Student: The target is a bacterial 3-hydroxyacyl-ACP dehydratase: MNIKGTFYFDPSDRIYAEHFPGNPVVPGSLIIHAFLKALKEEGINEEHYIIENFKFKEFVSPGEYTFNIEMLQDQMKCKLFKNNLDLTKPIVTGTIRK

The starting antibody Fv is: VH: QVQLQQSGAELVRPGTSVKISCKASGYDFILGRIGWVKQRPGHGLEWIGDINPSTGYINYNEKFKGKATLTADTSSSTAYMQLSSLTSEDSAVYFCATKIPGKDYWGQGTTLTVSS VL: DIQMTQSSSSFSVSLGDRTTITCKASEDVLFELAWFQQKPGNAPRLLISGASYLQTGVPSRFSGSGSGKDYTLSITSLQTEDVATYYCQQYDDYPRTFGGGTKLEIK

The predicted pose of the binder on its target:
């Protein structure tokens, strides 16, 4: 099963101006939190998750992104993409385990 | 240009069912959850539920479980809401809406009148 | 469920004045709060998301603020086109819930 959708990291969030002025970057913790929220919207809400092997192939600037979460037994394979139309070149990959 | 086009007004008898459609265009339908909202005259807005077209997973407001049934047809890019066992309390305007990043799109509304 | 309370059901305000509309949540909603404008016969229009993020095409006289349980929509320099009903909505948890609405009128 694949959970698909979009994330929006609002450029006007003050965290970007205060922490990364001039060239804002979405912290990895916010990206992981967005995936956890997407899981919750699909009825998956555990007390504890194991976060592993998150790789950030590029810095993620604020803006719109497409995501996919592939559900494999006890693992949730997370991918983040630039451009809604290019699902072959993820810029973030990682695993969330139950 | 994102558009949500809802089916037309309905006049129905109590105890029947109705199915309201919400046809999406201008974006990839599987990437946006479709939410449904009820508005009665002189009342505020009530969130009914939403559906993820990519999974078919539905979050219902408990108040509307058993009343509303949400579905999505990816081949036609159309979301549906069926309302069952209609009473006068179900007379309202019903909206579909999608949350698309940085933007908010609503259907034009569908007026349902349940008349004895 | 998280209850959203808008303490005033209506305001009458003079053109050009500042007004504020308040929204109180029964639980901390962690800035996951939206403000909608609705005019008669129309669908709601999103003005503000994330408690303070002004949406594209919304006039800068609108602003949002607040944290925890307490949130505010501010309108400076009120215009005739701002006559509408305003709703807050929390989207921190399911079910999503709206405030009861605040109708803004010109005196």

Where do they meet?

Tutor: At a target helix bearing Lys37, Lys40, Glu41 and Glu42, strands bearing Lys4, Thr6, Tyr8 and Glu64, and a loop around Asp10. All complexes are modelled, and all outcomes predicted rather than measured. Numbering is sequential along each chain. Antibody residues are labelled heavy or light; the rest are the target's.

Student: Heavy Ser54 hydrogen-bonds to the Lys4 backbone, and heavy Tyr57 lies against Glu41, Glu42 and Gly43. After serine 54 to aspartate and tyrosine 57 to tryptophan, is binding up, down or flat?

Tutor: Down, by prediction. The aspartate forms a salt bridge with Lys4, but losing the backbone bond and the ring's Glu41 contact may outweigh it.

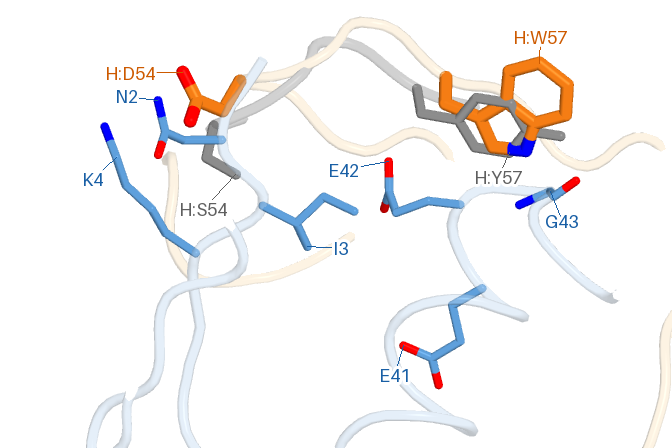
Heavy serine 54 to aspartate and tyrosine 57 to tryptophan near Lys4 and Glu42, with old side chains gray, new ones orange and target residues blue. Throughout, dashed lines are the polar contacts of just the one model drawn; the text goes by what most predictions agree on, which may be fewer bonds.

Student: Heavy Thr55 touches Met1, Ile3 and Glu42; heavy Asn59 hydrogen-bonds to the Glu41 backbone. With threonine 55 to tryptophan and asparagine 59 to tyrosine, does the antibody hold on differently?

Tutor: Yes, its predicted hold is far weaker. Tryptophan keeps threonine's contacts, while tyrosine loses the backbone bond, making it the likelier cause.

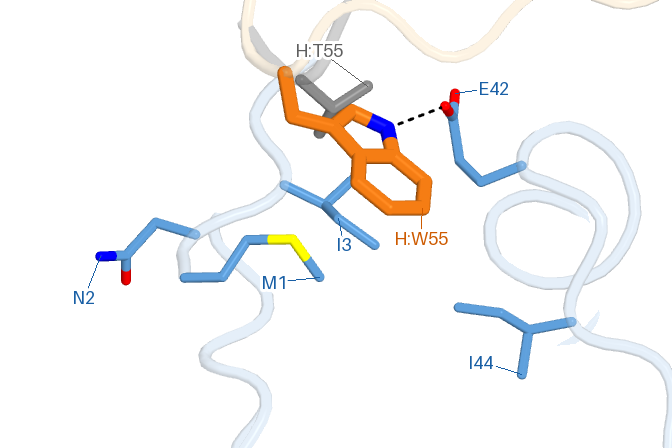
Heavy threonine 55 to tryptophan near Met1, Ile3 and Glu42.

Student: Heavy Asn52 hydrogen-bonds to Glu42; heavy Pro101 rests on Thr6, Tyr8 and Glu64. Would asparagine 52 to arginine with proline 101 to asparagine mature affinity?

Tutor: Yes, predicted affinity rises, and this becomes the best design so far. Arginine forms salt bridges with Glu41 and Glu42, touches Ile3 and bonds to the Lys4 backbone. The new asparagine's backbone bonds to Glu64. Charge pairing plausibly helps, though neither edit is isolated.

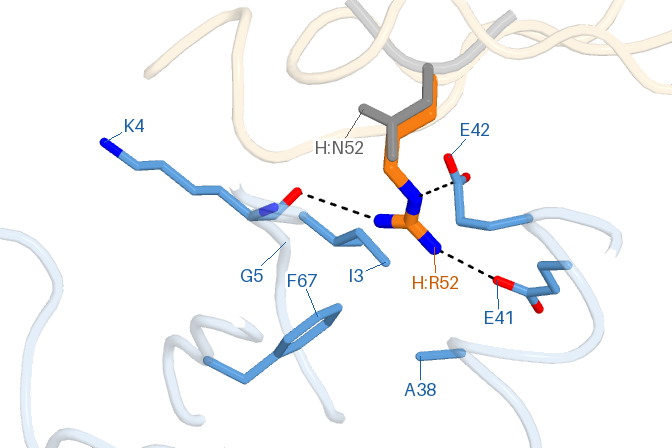
Heavy asparagine 52 to arginine near Glu41 and Glu42.

Student: Carrying both forward, heavy Ser54 still bonds to Lys4, and light Asp92 grazes Lys40. Do serine 54 to leucine and aspartate 92 to glutamate help or hurt?

Tutor: They hurt predicted binding badly. The antibody cannot be placed reliably, so contacts offer no explanation.

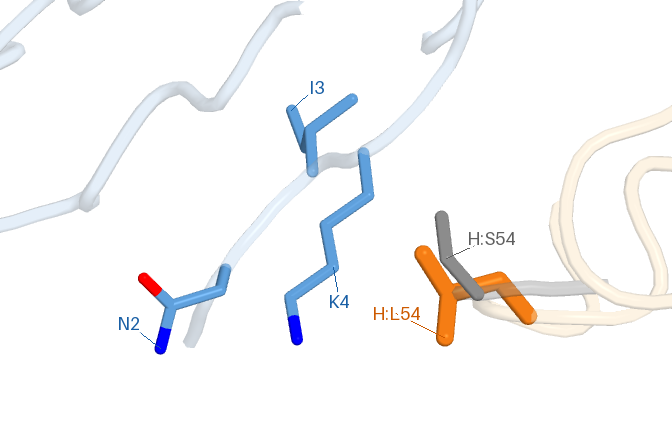
Heavy serine 54 to leucine near Lys4.

Student: Light Tyr53 touches Asp10 and Ser12 and hydrogen-bonds to Asp13. Is tyrosine 53 to phenylalanine worth pursuing, with heavy serine 54 to glycine beside Lys4?

Tutor: Not for predicted binding, which is about unchanged, so neither is kept. Phenylalanine still touches both aspartates, and glycine leaves Lys4. Both old hydrogen bonds disappear, suggesting they are dispensable.

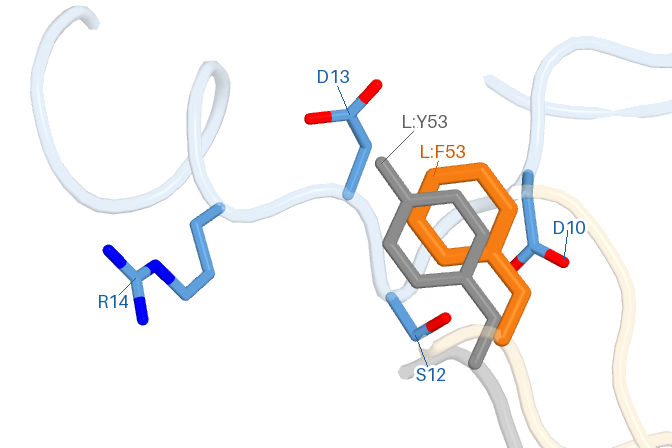
Light tyrosine 53 to phenylalanine near Asp10 and Asp13.

Student: Heavy Ile30 brushes Lys4; heavy Arg52 pairs with Glu41 and Glu42. After isoleucine 30 to leucine and arginine 52 to aspartate: up, down or flat?

Tutor: Predicted binding is down. Leucine settles against Lys4, but aspartate gives up both salt bridges and probably repels Glu42.

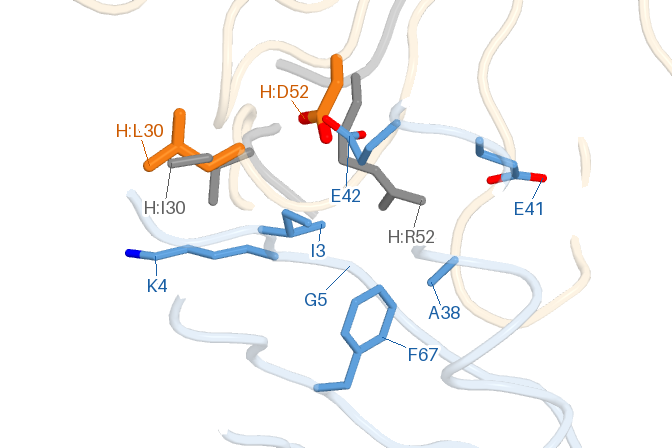
Heavy isoleucine 30 to leucine and arginine 52 to aspartate near Lys4, Glu41 and Glu42.

Student: Heavy Ser54 bonds to Lys4, and heavy Asn101 to Glu64. Do serine 54 to threonine and asparagine 101 to aspartate alter the hold?

Tutor: Yes, it is predicted to loosen. Threonine touches Lys4 without the hydrogen bond, and aspartate puts negative charge beside Glu64. Either could be responsible.

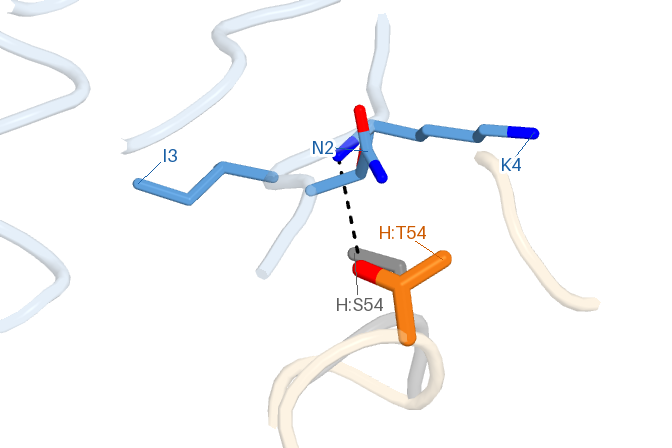
Heavy serine 54 to threonine near Lys4.

Student: Heavy Asp28 skims Asn84; heavy Gly102 skims Tyr8 and Glu64. Would aspartate 28 to tyrosine with glycine 102 to isoleucine mature affinity?

Tutor: No, computed affinity erodes. Tyrosine reaches Leu85 and isoleucine meets Tyr8, but heavy Asn101 loses its backbone bond to Glu64. The added bulk may shift that loop.

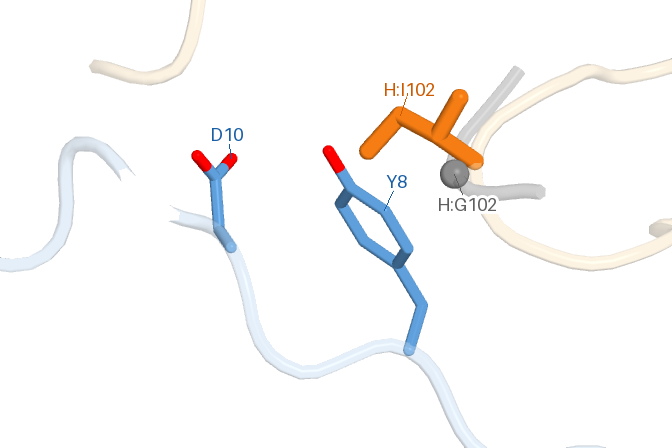
Heavy glycine 102 to isoleucine near Tyr8.

Student: Heavy Ile30 grazes Lys4; heavy Asn59 bonds to the Glu41 backbone. Do isoleucine 30 to threonine and asparagine 59 to tyrosine help or hurt?

Tutor: They hurt greatly, by prediction. Threonine stays peripheral, while tyrosine bonds to the Lys40 backbone instead. Two large losses sharing this tyrosine suggest asparagine's fit matters.

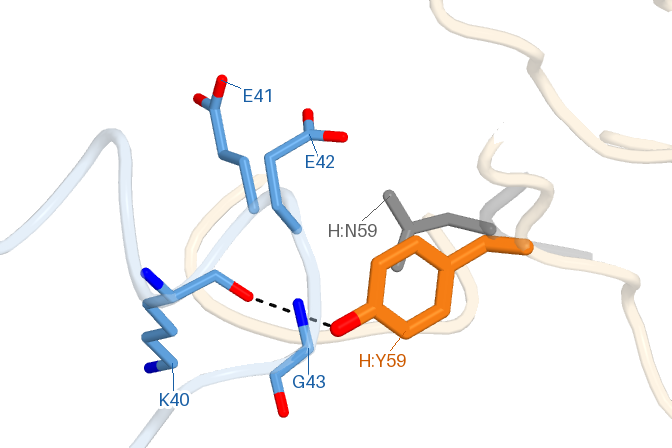
Heavy asparagine 59 to tyrosine near Lys40 and Glu41.

Student: Heavy Arg52 bridges Glu41 and Glu42; heavy Gly102 hardly reaches Tyr8 and Glu64. Is the mutant with arginine 52 to serine and glycine 102 to phenylalanine worth pursuing?

Tutor: No, it is expected to bind worse. Serine hydrogen-bonds to Glu42 and phenylalanine lies against Tyr8 and Glu64, apparently too little to replace the salt bridges.

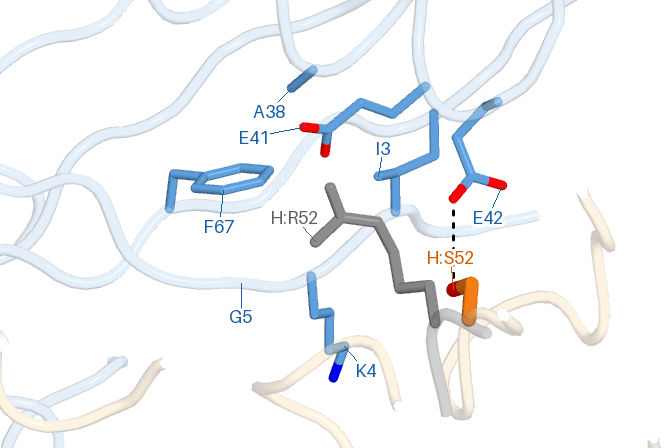
Heavy arginine 52 to serine near Glu41 and Glu42.

Student: Heavy Asp28 brushes Asn84; heavy Ser54 bonds to Lys4. After aspartate 28 to asparagine and serine 54 to glutamine: up, down or flat?

Tutor: Down, as modelled. Asparagine makes no lasting contact. Glutamine bonds to the Asn2 and Lys4 backbones but may displace heavy Thr55, which loses its Ile3 contact and Glu42 hydrogen bond.

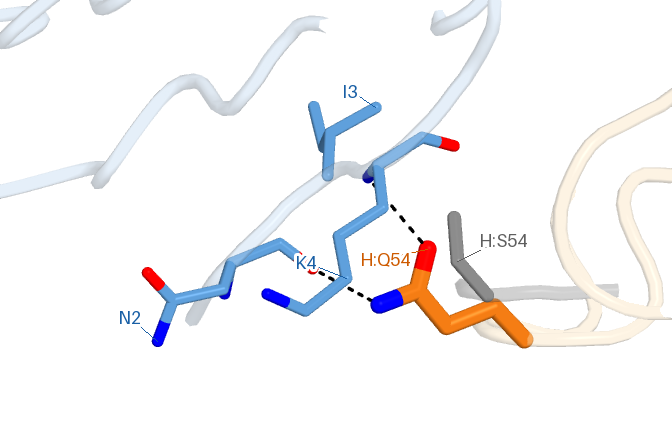
Heavy serine 54 to glutamine near Asn2 and Lys4.

Student: Heavy Tyr57 covers Glu41 through Gly43; light Asp93 pairs with Lys40. With tyrosine 57 to isoleucine and aspartate 93 to tyrosine, does the hold change?

Tutor: Yes, the predicted hold weakens sharply. Isoleucine touches Met1 and Glu42, and the new tyrosine finds no stable partner. Losing the ring, the salt bridge or both could explain it.

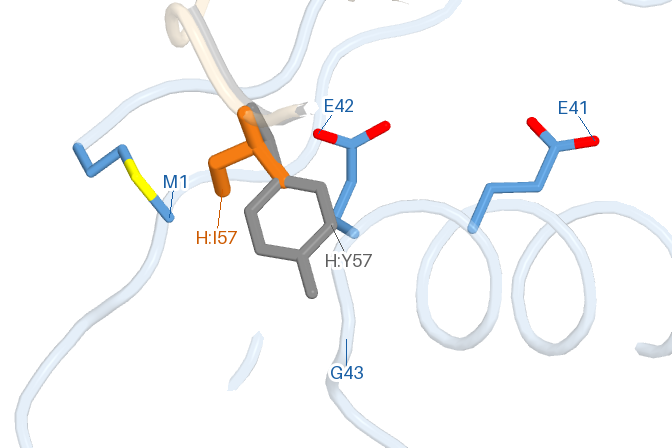
Heavy tyrosine 57 to isoleucine near Met1, Glu41 and Glu42.

Student: Heavy Ile30 skims Lys4; heavy Gly102 skims Tyr8 and Glu64. Would isoleucine 30 to valine with glycine 102 to arginine mature affinity?

Tutor: No, predicted affinity falls. Valine stays peripheral. Arginine hydrogen-bonds to Tyr8, but heavy Asn101's backbone bond moves from Glu64 to Thr6, again suggesting a disturbed loop.

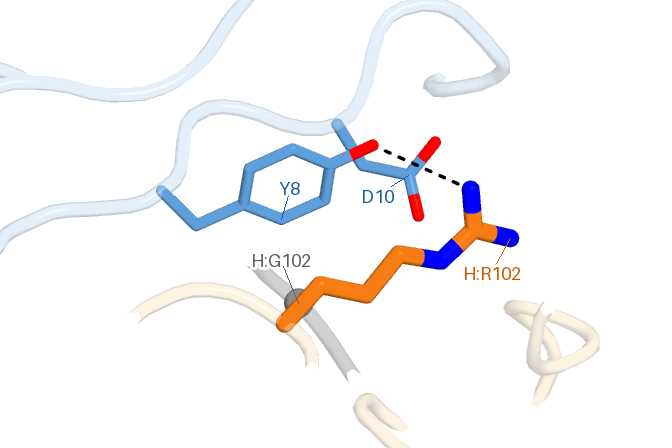
Heavy glycine 102 to arginine near Tyr8.

Student: Heavy Leu31 nestles against Lys4, Gly5, Thr6, Thr66 and Asn84; heavy Asn101 bonds to Glu64. Do leucine 31 to methionine and asparagine 101 to aspartate help or hurt?

Tutor: They hurt computed binding. Methionine loses Thr6 and Asn84, while aspartate keeps the backbone bond but probably repels Glu64.

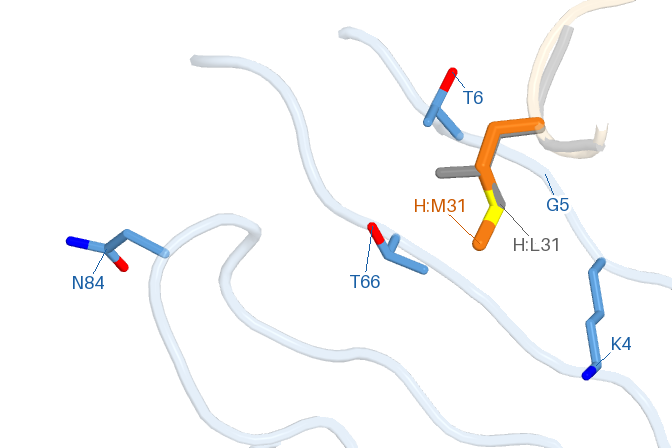
Heavy leucine 31 to methionine near Lys4, Thr6 and Thr66.

Student: Heavy Gly32 has no consistent contact; light Tyr53 touches Asp10, Ser12 and Asp13. Is the mutant with glycine 32 to histidine and tyrosine 53 to asparagine worth pursuing?

Tutor: Yes, it is predicted to bind better and becomes the best design so far. Histidine reaches Thr6, asparagine keeps only Asp10, and heavy Arg52 loses its Lys4 bond. The Thr6 contact may help, but the edits' effects cannot be separated.

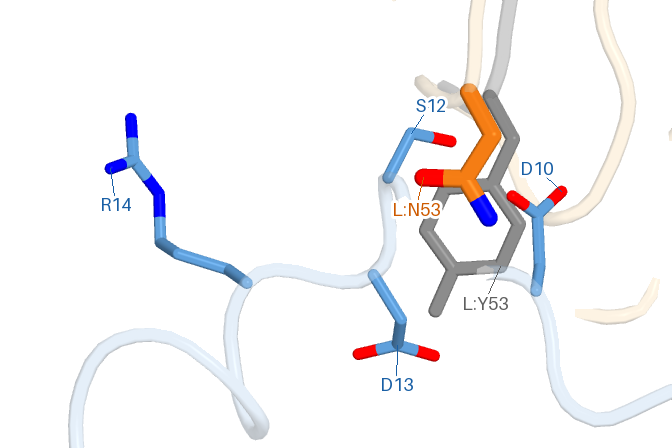
Light tyrosine 53 to asparagine near Asp10 and Asp13.

Student: In that design, heavy Tyr57 covers Glu41 through Gly43, and light Tyr91 grazes Lys37. After tyrosine 57 to phenylalanine and tyrosine 91 to lysine: up, down or flat?

Tutor: Roughly flat in prediction, so neither is kept. Lysine makes no lasting contact. Phenylalanine preserves the ring's contacts, suggesting the hydroxyl adds little.

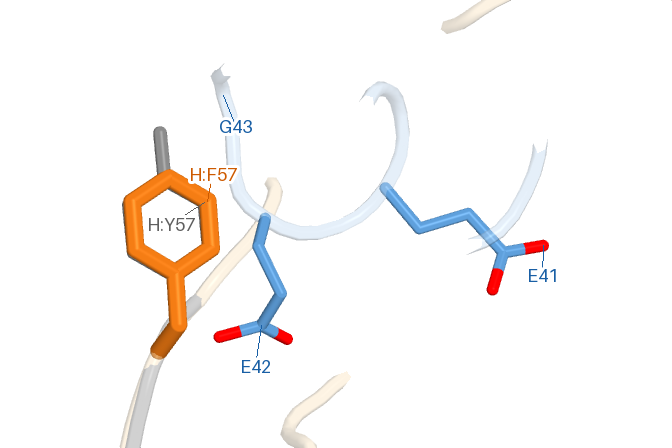
Heavy tyrosine 57 to phenylalanine near Glu41, Glu42 and Gly43.

Student: Which design is best overall?

Tutor: The one combining heavy glycine 32 to histidine, asparagine 52 to arginine and proline 101 to asparagine with light tyrosine 53 to asparagine. Its interface is confidently modelled, and its predicted binding is far better than the starting design's: VH: QVQLQQSGAELVRPGTSVKISCKASGYDFILHRIGWVKQRPGHGLEWIGDIRPSTGYINYNEKFKGKATLTADTSSSTAYMQLSSLTSEDSAVYFCATKINGKDYWGQGTTLTVSS VL: DIQMTQSSSSFSVSLGDRTTITCKASEDVLFELAWFQQKPGNAPRLLISGASNLQTGVPSRFSGSGSGKDYTLSITSLQTEDVATYYCQQYDDYPRTFGGGTKLEIK

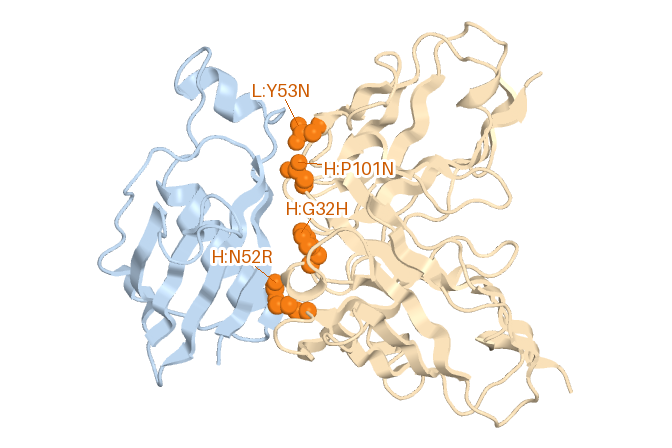
The final complex, with the target pale blue, the antibody pale orange and changed side chains as orange spheres.

Student: What does this target want from a binder?

Tutor: The predictions favor complementary charges along the helix: heavy Arg33 and Arg52 at the Glu41 and Glu42 patch, light Glu32 at Lys37, and light Asp93 at Lys40. They also favor heavy Asn59's backbone-binding amide, heavy Thr55 at Glu42, and a tyrosine or phenylalanine ring at heavy 57. On the strands, they favor heavy Leu31 and His32 against Thr6, and neutral heavy Asn101 beside Glu64. Light 53 needs no ring.

They disfavor aspartate at heavy 52 or 101, tyrosine at heavy 59, side chains larger than serine at heavy 54, and bulk at heavy 102, even when it adds contacts. Because the edits come in pairs, each preference remains an inference.